This is a nanobody design run against a TetR family transcriptional regulator from Mycobacteriaceae.

Target sequence, possibly one domain of the full protein: MLLELLRIDEARLAAELSRFLDGPHDLPAVLHETVRLVLELESRWGAKLFRDVVGLYFSPTRPEEEQWAQHQTFVLLAAEIERSRHRGELYDDTDCYDGAAFFLVGLYALLTSYRDIGPERESVLRRFVKSTVRSLQPQG

Starting nanobody, with residues in both chains counted straight through from the first: QVQLVESGGGLVQVGGSLRLSCVVSGSVVGIVFVGWYRQAPGKRREMVADIFSDGEEFYAGSVKGRFTISRDNAKKTSYLQMNNVKPEDTGVYYCRLFGYRLYWGQGTQVTVSS

Computed backbone of the complex, before any changes:
Amino acid sequence: MLLELLRIDEARLAAELSRFLDGPHDLPAVLHETVRLVLELESRWGAKLFRDVVGLYFSPTRPEEEQWAQHQTFVLLAAEIERSRHRGELYDDTDCYDGAAFFLVGLYALLTSYRDIGPERESVLRRFVKSTVRSLQPQG
Amino acid sequence: QVQLVESGGGLVQVGGSLRLSCVVSGSVVGIVFVGWYRQAPGKRREMVADIFSDGEEFYAGSVKGRFTISRDNAKKTSYLQMNNVKPEDTGVYYCRLFGYRLYWGQGTQVTVSS
Repeated sequence: MLLELLRIDEARLAAELSRFLDGPHDLPAVLHETVRLVLELESRWGAKLFRDVVGLYFSPTRPEEEQWAQHQTFVLLAAEIERSRHRGELYDDTDCYDGAAFFLVGLYALLTSYRDIGPERESVLRRFVKSTVRSLQPQG
Repeated sequence: QVQLVESGGGLVQVGGSLRLSCVVSGSVVGIVFVGWYRQAPGKRREMVADIFSDGEEFYAGSVKGRFTISRDNAKKTSYLQMNNVKPEDTGVYYCRLFGYRLYWGQGTQVTVSS
């Protein structure tokens, strides 16, 4: 089943992210690592399968229990945003679930829009991370 | 499903101590941190303390040094030890669990009397 394979590989991605979080990091580094891990997943599945699976999560007919918010990766990212907010590194009114959701939704949308691996896509992804950091960090 | 049950609230004298408990029942995937929030009448709910799975603790400035958060993973319980309480600590205290969504308890009233 497609969704069962997604759960296995998402759990693997989340475990890798959790391992990264055990070492020194800041929020920009976490965002960059998340992009790297998602790209690795796309490469492993191939672009067509990856887009089909991502499309299921954005389908207007998707069941509630199949939302991306049930991914451990989302929870880990949201927690890192909240930790950064507690340290005074982000705007005080930052919503960590919104922050994580906006980043992941944006990332998947960009990967769907810029299908070909290459300099243009890499440049867009780099600017996306930079823009996300600026939106969350005062003077960032 | 998932339920958070607070206990330990009540009346406490200024300068006194109180210990709040929050028991988690049910199965929660991806628990990252647990915490306590409070709300005084007519005010926004504010963070009091959070403790993350790696043990990192955060406190609101108004309670730092007086309150201590802890957890007992075997009992699925978090605690808020409130020492040297002040009148401004009066409010409804909510247990918060962060997983794939936010879970809140129903709240327990703490009233600090002079």

Every contact and every outcome below is a structure prediction model's opinion of the interface, not something measured in a lab.

Q: Take the variant p.Val32Gln + p.Phe52Tyr + p.Arg101Gly. In the parent sequence, Val32 in CDR1 rests against the target's Val75 and Ala79. Phe52 in CDR2 covers the target's Ala79, Arg83 and His86, and Arg101 in CDR3 makes a backbone hydrogen bond to the target's Tyr97. Real talk, are these three substitutions bad news for binding?

A: Yes, predicted binding suffers, and the parent sequence stays as it was. The model no longer settles on one way of docking the nanobody, so there are no new contacts to read. Three substitutions arrived together, and nothing here shows which of them did the damage.

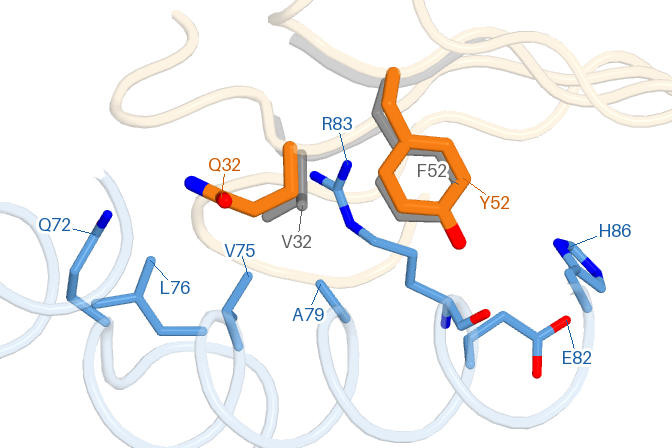
p.Phe52Tyr and p.Val32Gln near the target's Val75, Ala79, Arg83 and His86, with the old side chains gray, the new ones orange and the target's residues blue. Only one of the repeated predictions is pictured each time, with dashes for its possible hydrogen bonds; a bond that most other predictions lack is treated as absent in the text.

Q: The next variant is p.Asp50Tyr + p.Phe58Ser, both in CDR2. Asp50 hydrogen-bonds to the target's His86 and packs against it, though it also sits near the target's Glu82, which has the same negative charge. Phe58 lies over the target's Arg83, His86 and Arg87. Explain whether this variant gains or loses predicted affinity compared with the parent sequence.

A: It loses predicted affinity, and the parent sequence is kept. Again the model finds no placement it trusts. One likely factor is size: serine is far too small to cover what the phenylalanine ring covered. The pair was tested together, though, so the tyrosine at 50 may share the blame.

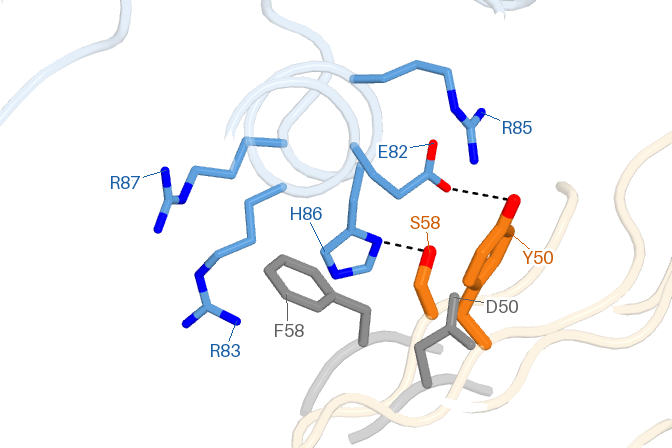
p.Asp50Tyr and p.Phe58Ser beside the target's Glu82, Arg83, His86 and Arg87.

Q: Now consider p.Gly30Leu + p.Phe52Asp + p.Arg96Gln. Gly30 in CDR1 makes only slight contact with the target's Gln72 and Val75. Phe52 packs on the target's Ala79, Arg83 and His86, and Arg96 in CDR3 forms a salt bridge with the target's Glu82. Claim: this variant and the parent sequence are predicted to bind the target about equally. True or false?

A: False; the variant is predicted to bind worse, and it is not carried forward. Its docking is too uncertain to list contacts. A plausible reason is that aspartate, small and charged, cannot replace the broad aromatic surface of Phe52. The other two substitutions could also have contributed.

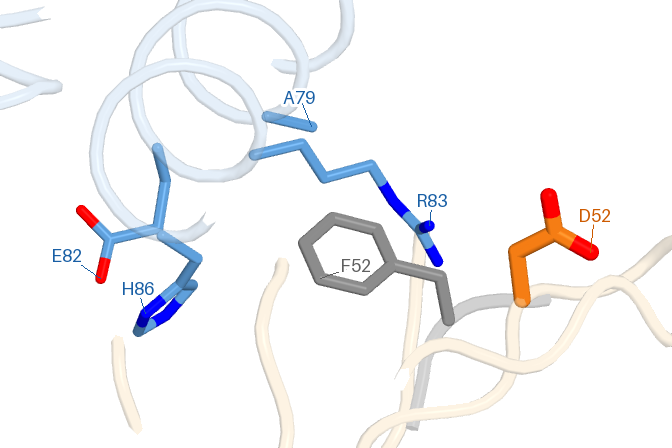
p.Phe52Asp near the target's Ala79, Glu82, Arg83 and His86.

Q: Here is a single substitution, p.Phe58Thr. Phe58 packs against the target's Arg83, His86 and Arg87. Does p.Phe58Thr weaken predicted binding?

A: Yes, it does, and the parent sequence remains unchanged. The model loses its confident placement of the nanobody. With only one residue altered, the drop belongs to this position. Threonine is small and has no ring, so it probably leaves much of that surface uncovered.

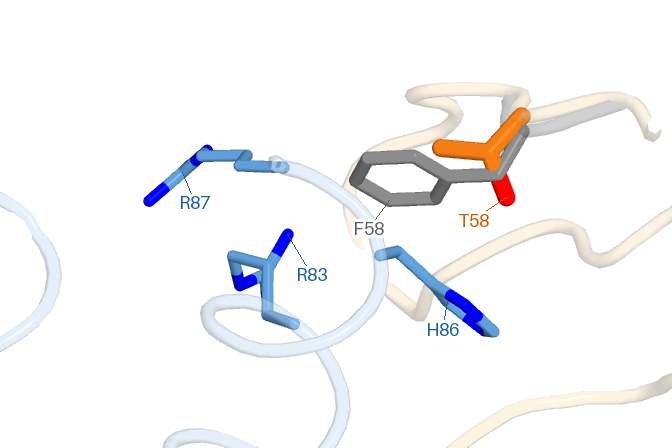
p.Phe58Thr, laid onto the parent's pose, with the target's Arg83, His86 and Arg87.

Q: The variant p.Glu56Leu + p.Phe98Glu + p.Tyr100Val touches two loops. Glu56 in CDR2 forms salt bridges with the target's Arg83 and Arg87. Phe98 in CDR3 packs on the target's Val75, Ala78, Ala79, Cys96 and Tyr97, while Tyr100 leans on the target's Gln70. Real talk, is this trio bad news for binding?

A: Yes, predicted binding suffers, and the variant is dropped. No dependable pose comes back. The glutamate at 98 is one likely culprit, since it would place a negative charge against a largely nonpolar patch. The trio does not let us separate that from the loss of charge at 56 or the change at 100.

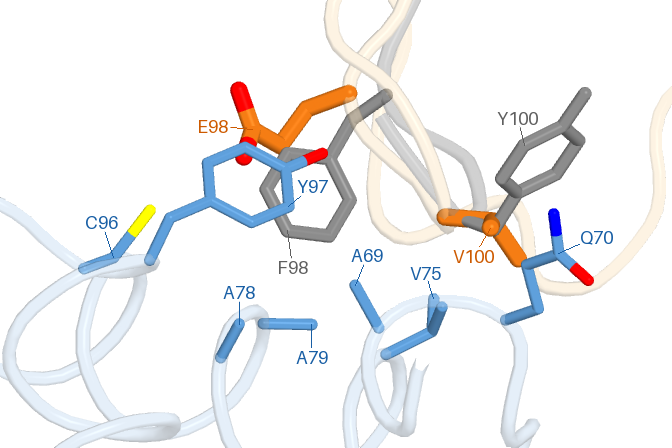
p.Tyr100Val and p.Phe98Glu, laid onto the parent's pose, with the target's Gln70, Val75, Ala78, Ala79 and Tyr97.

Q: Next is p.Leu102Arg on its own. Leu102, in CDR3, packs on the target's Tyr97 and makes a backbone hydrogen bond to it. Explain whether this variant gains or loses predicted affinity compared with the parent sequence.

A: It gains predicted affinity, so p.Leu102Arg becomes part of the parent sequence. Arg102 still packs on the target's Tyr97 and now forms a salt bridge with the target's Asp95. The backbone bond is no longer seen, and Tyr100 lets go of the target's Gln70. The likely benefit is simple charge pairing, which leucine cannot offer.

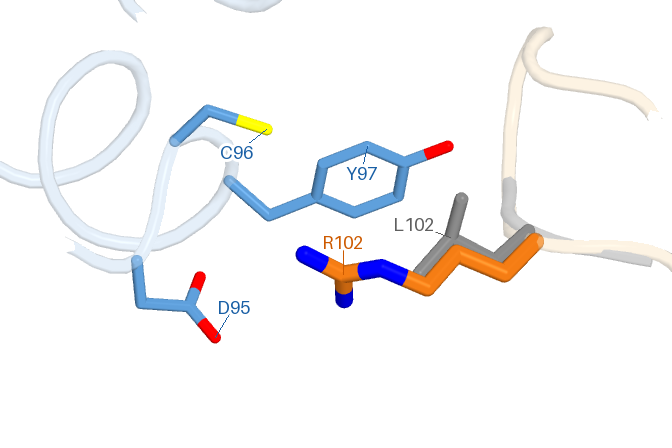
p.Leu102Arg near the target's Asp95, Cys96 and Tyr97.

Q: Back in CDR2, the variant is p.Glu56Tyr. Glu56 holds salt bridges to two target arginines, Arg83 and Arg87. Claim: this variant and the parent sequence are predicted to bind about equally. True or false?

A: False; the variant is predicted to bind much worse, and the parent sequence stands. The model cannot place it with confidence. Because this substitution is alone, position 56 is clearly responsible. Tyrosine carries no negative charge, so it cannot form salt bridges with the arginines, and that is the probable reason.

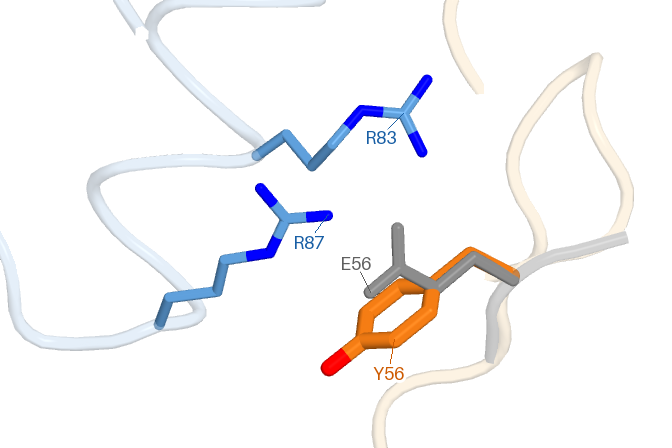
p.Glu56Tyr, laid onto the parent's pose, with the target's Arg83 and Arg87.

Q: The variant p.Phe98Tyr keeps an aromatic ring and adds a hydroxyl group. Phe98 packs on the target's Val75, Ala78, Ala79, Cys96 and Tyr97. Does p.Phe98Tyr weaken predicted binding?

A: Yes, it does, and phenylalanine stays. Tyr98 hydrogen-bonds to the target's Asp95 and still packs on Cys96 and Tyr97, but it gives up Val75, Ala78 and Ala79. The whole pose shifts: Val32 picks up the target's Ala78, while Phe33 loses Ala79 and Phe58 loses Arg87. The polar hydroxyl probably fits less comfortably than plain phenylalanine against this mostly nonpolar patch.

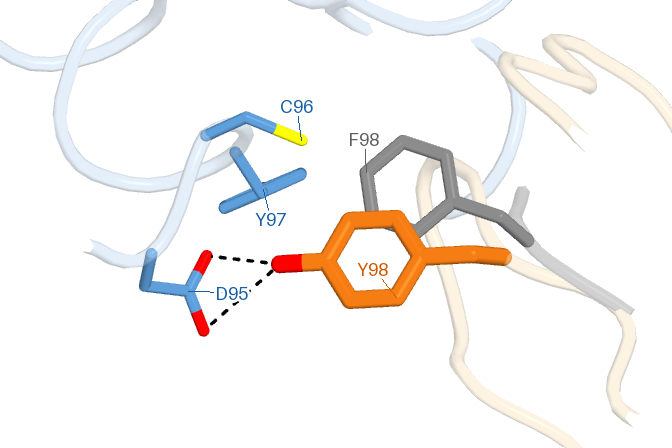
p.Phe98Tyr near the target's Asp95, Cys96 and Tyr97, with the old binder laid onto the new pose.

Q: The variant p.Asp50Ala + p.Phe52Asn changes two CDR2 neighbors. Asp50 hydrogen-bonds to the target's His86 and sits close to the like-charged Glu82. Phe52 packs on the target's Ala79, Glu82, Arg83 and His86. Real talk, is this pair bad news for binding?

A: Yes, predicted binding suffers badly, and neither substitution is kept. The docking becomes unreliable. Alanine's side chain cannot hydrogen-bond to His86, which may be part of the story, but the pair does not reveal how much each change costs.

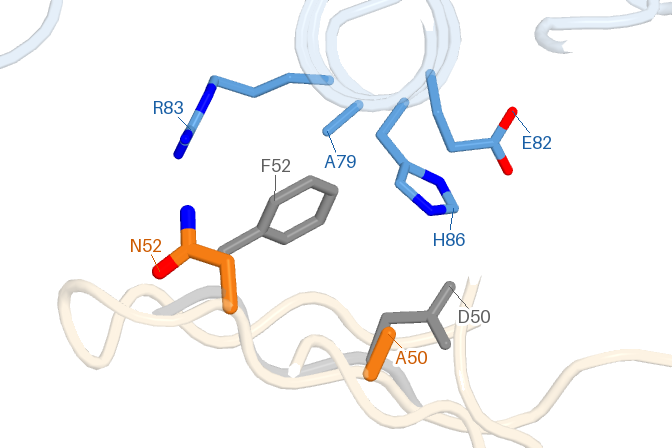
p.Phe52Asn and p.Asp50Ala, laid onto the parent's pose, with the target's Ala79, Glu82, Arg83 and His86.

Q: In CDR3, the variant is p.Gly99Gln + p.Arg102Thr. Gly99 makes a backbone hydrogen bond to the target's Tyr97. Arg102 packs on Tyr97 and forms the salt bridge with the target's Asp95. Explain whether this variant gains or loses predicted affinity compared with the parent sequence.

A: It gains a great deal of predicted affinity, and both substitutions join the parent sequence. Yet Gln99 only grazes the target's Val75, and Thr102 has no lasting contact. Elsewhere, Phe33 reaches the target's Cys96, Tyr37 hydrogen-bonds to Arg85 and Met47 packs on His86. Against that, Val32 and Phe33 both leave Ala79, and Phe58 leaves Arg87. These contacts do not really explain so large a gain, nor show which substitution matters.

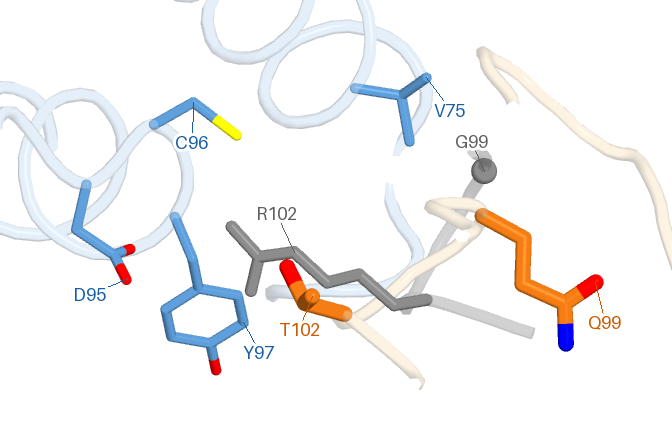
p.Arg102Thr and p.Gly99Gln near the target's Val75, Asp95, Cys96 and Tyr97.

Q: The variant p.Asp50Ser + p.Phe52Leu + p.Phe58Asn alters three CDR2 positions. Asp50 bonds to and packs on the target's His86, near Glu82. Phe52 covers the target's Ala79, Glu82, Arg83 and His86, and Phe58 packs on Arg83 and His86. Claim: this variant and the parent sequence are predicted to bind about equally. True or false?

A: False; the variant is predicted to bind far worse, and the parent sequence is retained. No trustworthy pose emerges. Two aromatic rings vanish at once, which probably strips away much of the cover over Arg83 and His86. How the loss divides among the three positions is unknown.

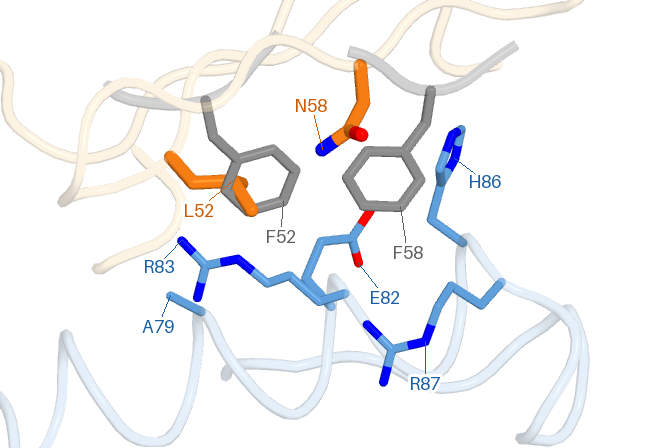
p.Phe52Leu and p.Phe58Asn near the target's Ala79, Glu82, Arg83, His86 and Arg87.

Q: The variant p.Phe33Val + p.Phe98Leu + p.Thr102Arg spans CDR1 and CDR3. Phe33 packs on the target's Glu82 and Cys96. Phe98 packs on the target's Phe74, Ala78, Cys96 and Tyr97, and Thr102 has no steady partner. Does this trio weaken predicted binding?

A: No, it strengthens it, and all three substitutions enter the parent sequence. Val33 packs on the target's Ala79, and Leu98 on Glu82, Cys96 and Tyr97. Arg102 pairs with the target's Asp95, packs on Tyr97 and makes a backbone hydrogen bond to it. Val32 also regains Ala79, though Arg96 loses its salt bridge with Glu82 and Tyr37 its bond to Arg85. The restored charge pairing is a reasonable explanation, but the trio shares the credit.

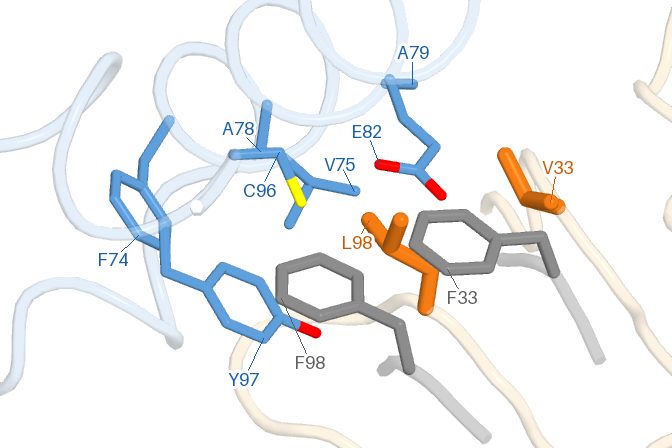
p.Phe98Leu and p.Phe33Val near the target's Phe74, Ala78, Ala79, Glu82, Cys96 and Tyr97.

Q: Now try p.Phe52Leu + p.Gln99Lys + p.Arg102Ser. Phe52 packs on the target's Ala79, Glu82, Arg83 and His86. Gln99 makes a backbone hydrogen bond to Tyr97, and Arg102 both pairs with the target's Asp95 and holds Tyr97. Real talk, is this trio bad news for binding?

A: Yes, predicted binding suffers severely, and the trio is rejected. Leu52 keeps only Arg83, Lys99 merely brushes Tyr97, and Ser102 holds nothing steadily. The pose shifts, with Val33 leaving Ala79 and Phe58 leaving Arg87. Leucine's smaller, ringless side chain probably covers less at position 52, though the other two changes may matter as much.

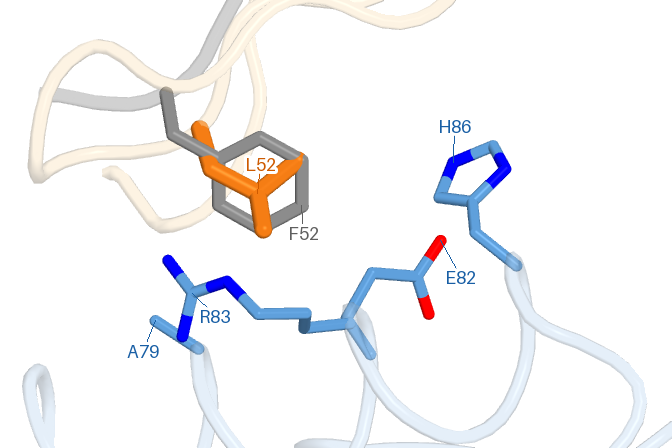
p.Phe52Leu near the target's Ala79, Glu82, Arg83 and His86, with the old binder laid onto the new pose.

Q: The variant is p.Phe52Gln + p.Arg101Ile + p.Arg102Met. Phe52 has the same four target neighbors as before. Arg101 makes a backbone hydrogen bond to the target's Tyr97, and Arg102 pairs with Asp95 and packs on Tyr97. Explain whether this variant gains or loses predicted affinity compared with the parent sequence.

A: It loses a great deal of predicted affinity, and the parent sequence is unchanged. The model offers no firm pose. Two positive charges disappear together beside the acidic Asp95, a likely handicap, but the loss of Phe52 is mixed in with it.

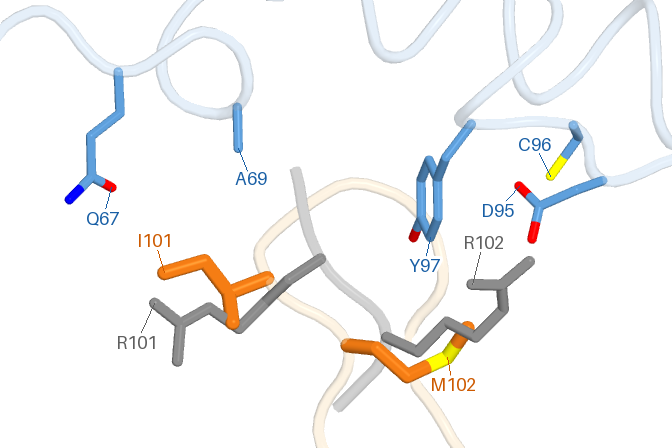
p.Arg102Met and p.Arg101Ile, laid onto the parent's pose, with the target's Ala69, Asp95, Cys96 and Tyr97.

Q: The same two arginines change in p.Arg101Trp + p.Arg102Leu, this time with Phe52 intact. Arg101 offers its backbone bond to the target's Tyr97, and Arg102 its salt bridge to Asp95 and its contacts with Tyr97. Claim: this variant and the parent sequence are predicted to bind about equally. True or false?

A: False; the variant is predicted to bind worse, and both arginines stay. Trp101 packs on the target's Ala69 and Tyr97, but Leu102 finds no steady partner. Leu98 trades Glu82 and Cys96 for Val75 and Ala79. Tryptophan adds bulk but no charge, so it probably cannot make up for the missing salt bridge.

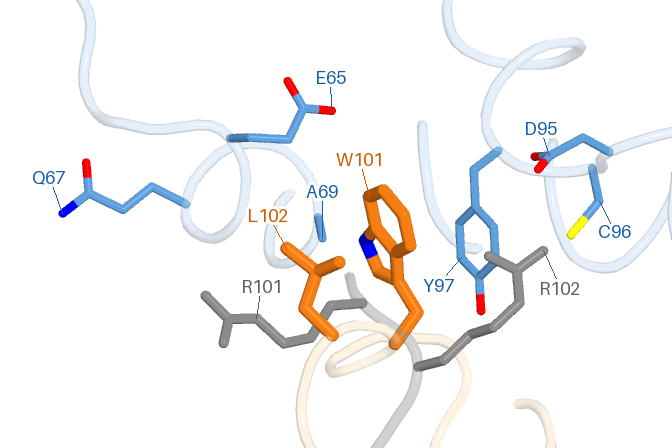
p.Arg101Trp and p.Arg102Leu near the target's Glu65, Ala69, Asp95, Cys96 and Tyr97.

Q: Consider p.Val32Gln + p.Ser53Arg + p.Tyr100Ser. Val32 packs on the target's Val75 and Ala79. Ser53 in CDR2 has no steady contact, and Tyr100 only skims several target residues, including Ala69 and Tyr97. Does this variant weaken predicted binding?

A: No, it strengthens it, and all three substitutions are carried forward. Gln32 keeps Val75 and Ala79 and adds Leu76, perhaps because it is longer than valine. Arg53 still touches nothing steadily, and Ser100 makes only slight contact. Nearby, the Gln99 side chain hydrogen-bonds to the backbone of the target's Ala69, while Gly30 loses its backbone bond to Gln72. The credit cannot be divided among the three.

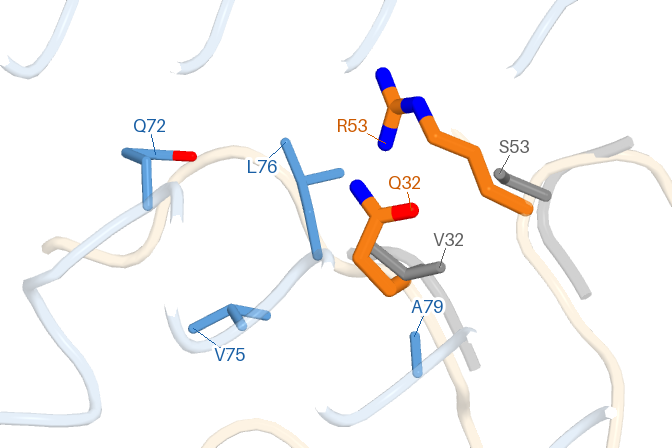
p.Val32Gln and p.Ser53Arg near the target's Gln72, Val75, Leu76 and Ala79.

The run ends there, and this latest variant is its best design, predicted to bind far better than the starting nanobody: QVQLVESGGGLVQVGGSLRLSCVVSGSVVGIQVVGWYRQAPGKRREMVADIFRDGEEFYAGSVKGRFTISRDNAKKTSYLQMNNVKPEDTGVYYCRLLQSRRYWGQGTQVTVSS

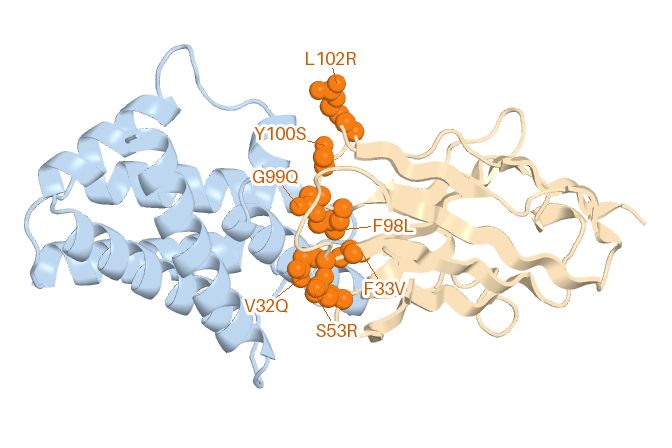
The whole final complex, with the target pale blue, the binder pale orange and the side chains that differ from the start shown as orange spheres.

What does this target want from a binder? The predictions favor a CDR2 that keeps its aromatic and acidic side chains over the target's Arg83, His86 and Arg87. Phe58 should stay large and aromatic: threonine alone hurts, and serine and asparagine appear only in losing groups. Glu56 should stay acidic, since tyrosine alone is very costly. Phe52 and Asp50 also look worth keeping, because every variant that changes them loses, though never in isolation. Asp54 pairs with Arg83 in the final design but was never tested.

In CDR3, the predictions favor a nonpolar residue at 98, without tyrosine's hydroxyl or glutamate's charge; phenylalanine and leucine both serve. Around the target's Asp95, they favor positive charge. Arg102 helps when added alone to the starting nanobody, and every variant that leaves neither 101 nor 102 as arginine loses. Thr102 does appear in one much improved pair, so arginine at 102 is not strictly required. In the final design, Arg101 forms salt bridges with the target's Glu65, Asp95 and Asp98.

Other positions depend more on their surroundings. Gln32 appears in one losing group and one winning group, and Gln99 arrives in a winning pair. What to avoid, then, is shrinking the CDR2 aromatics, neutralizing Glu56, or removing both arginines near Asp95.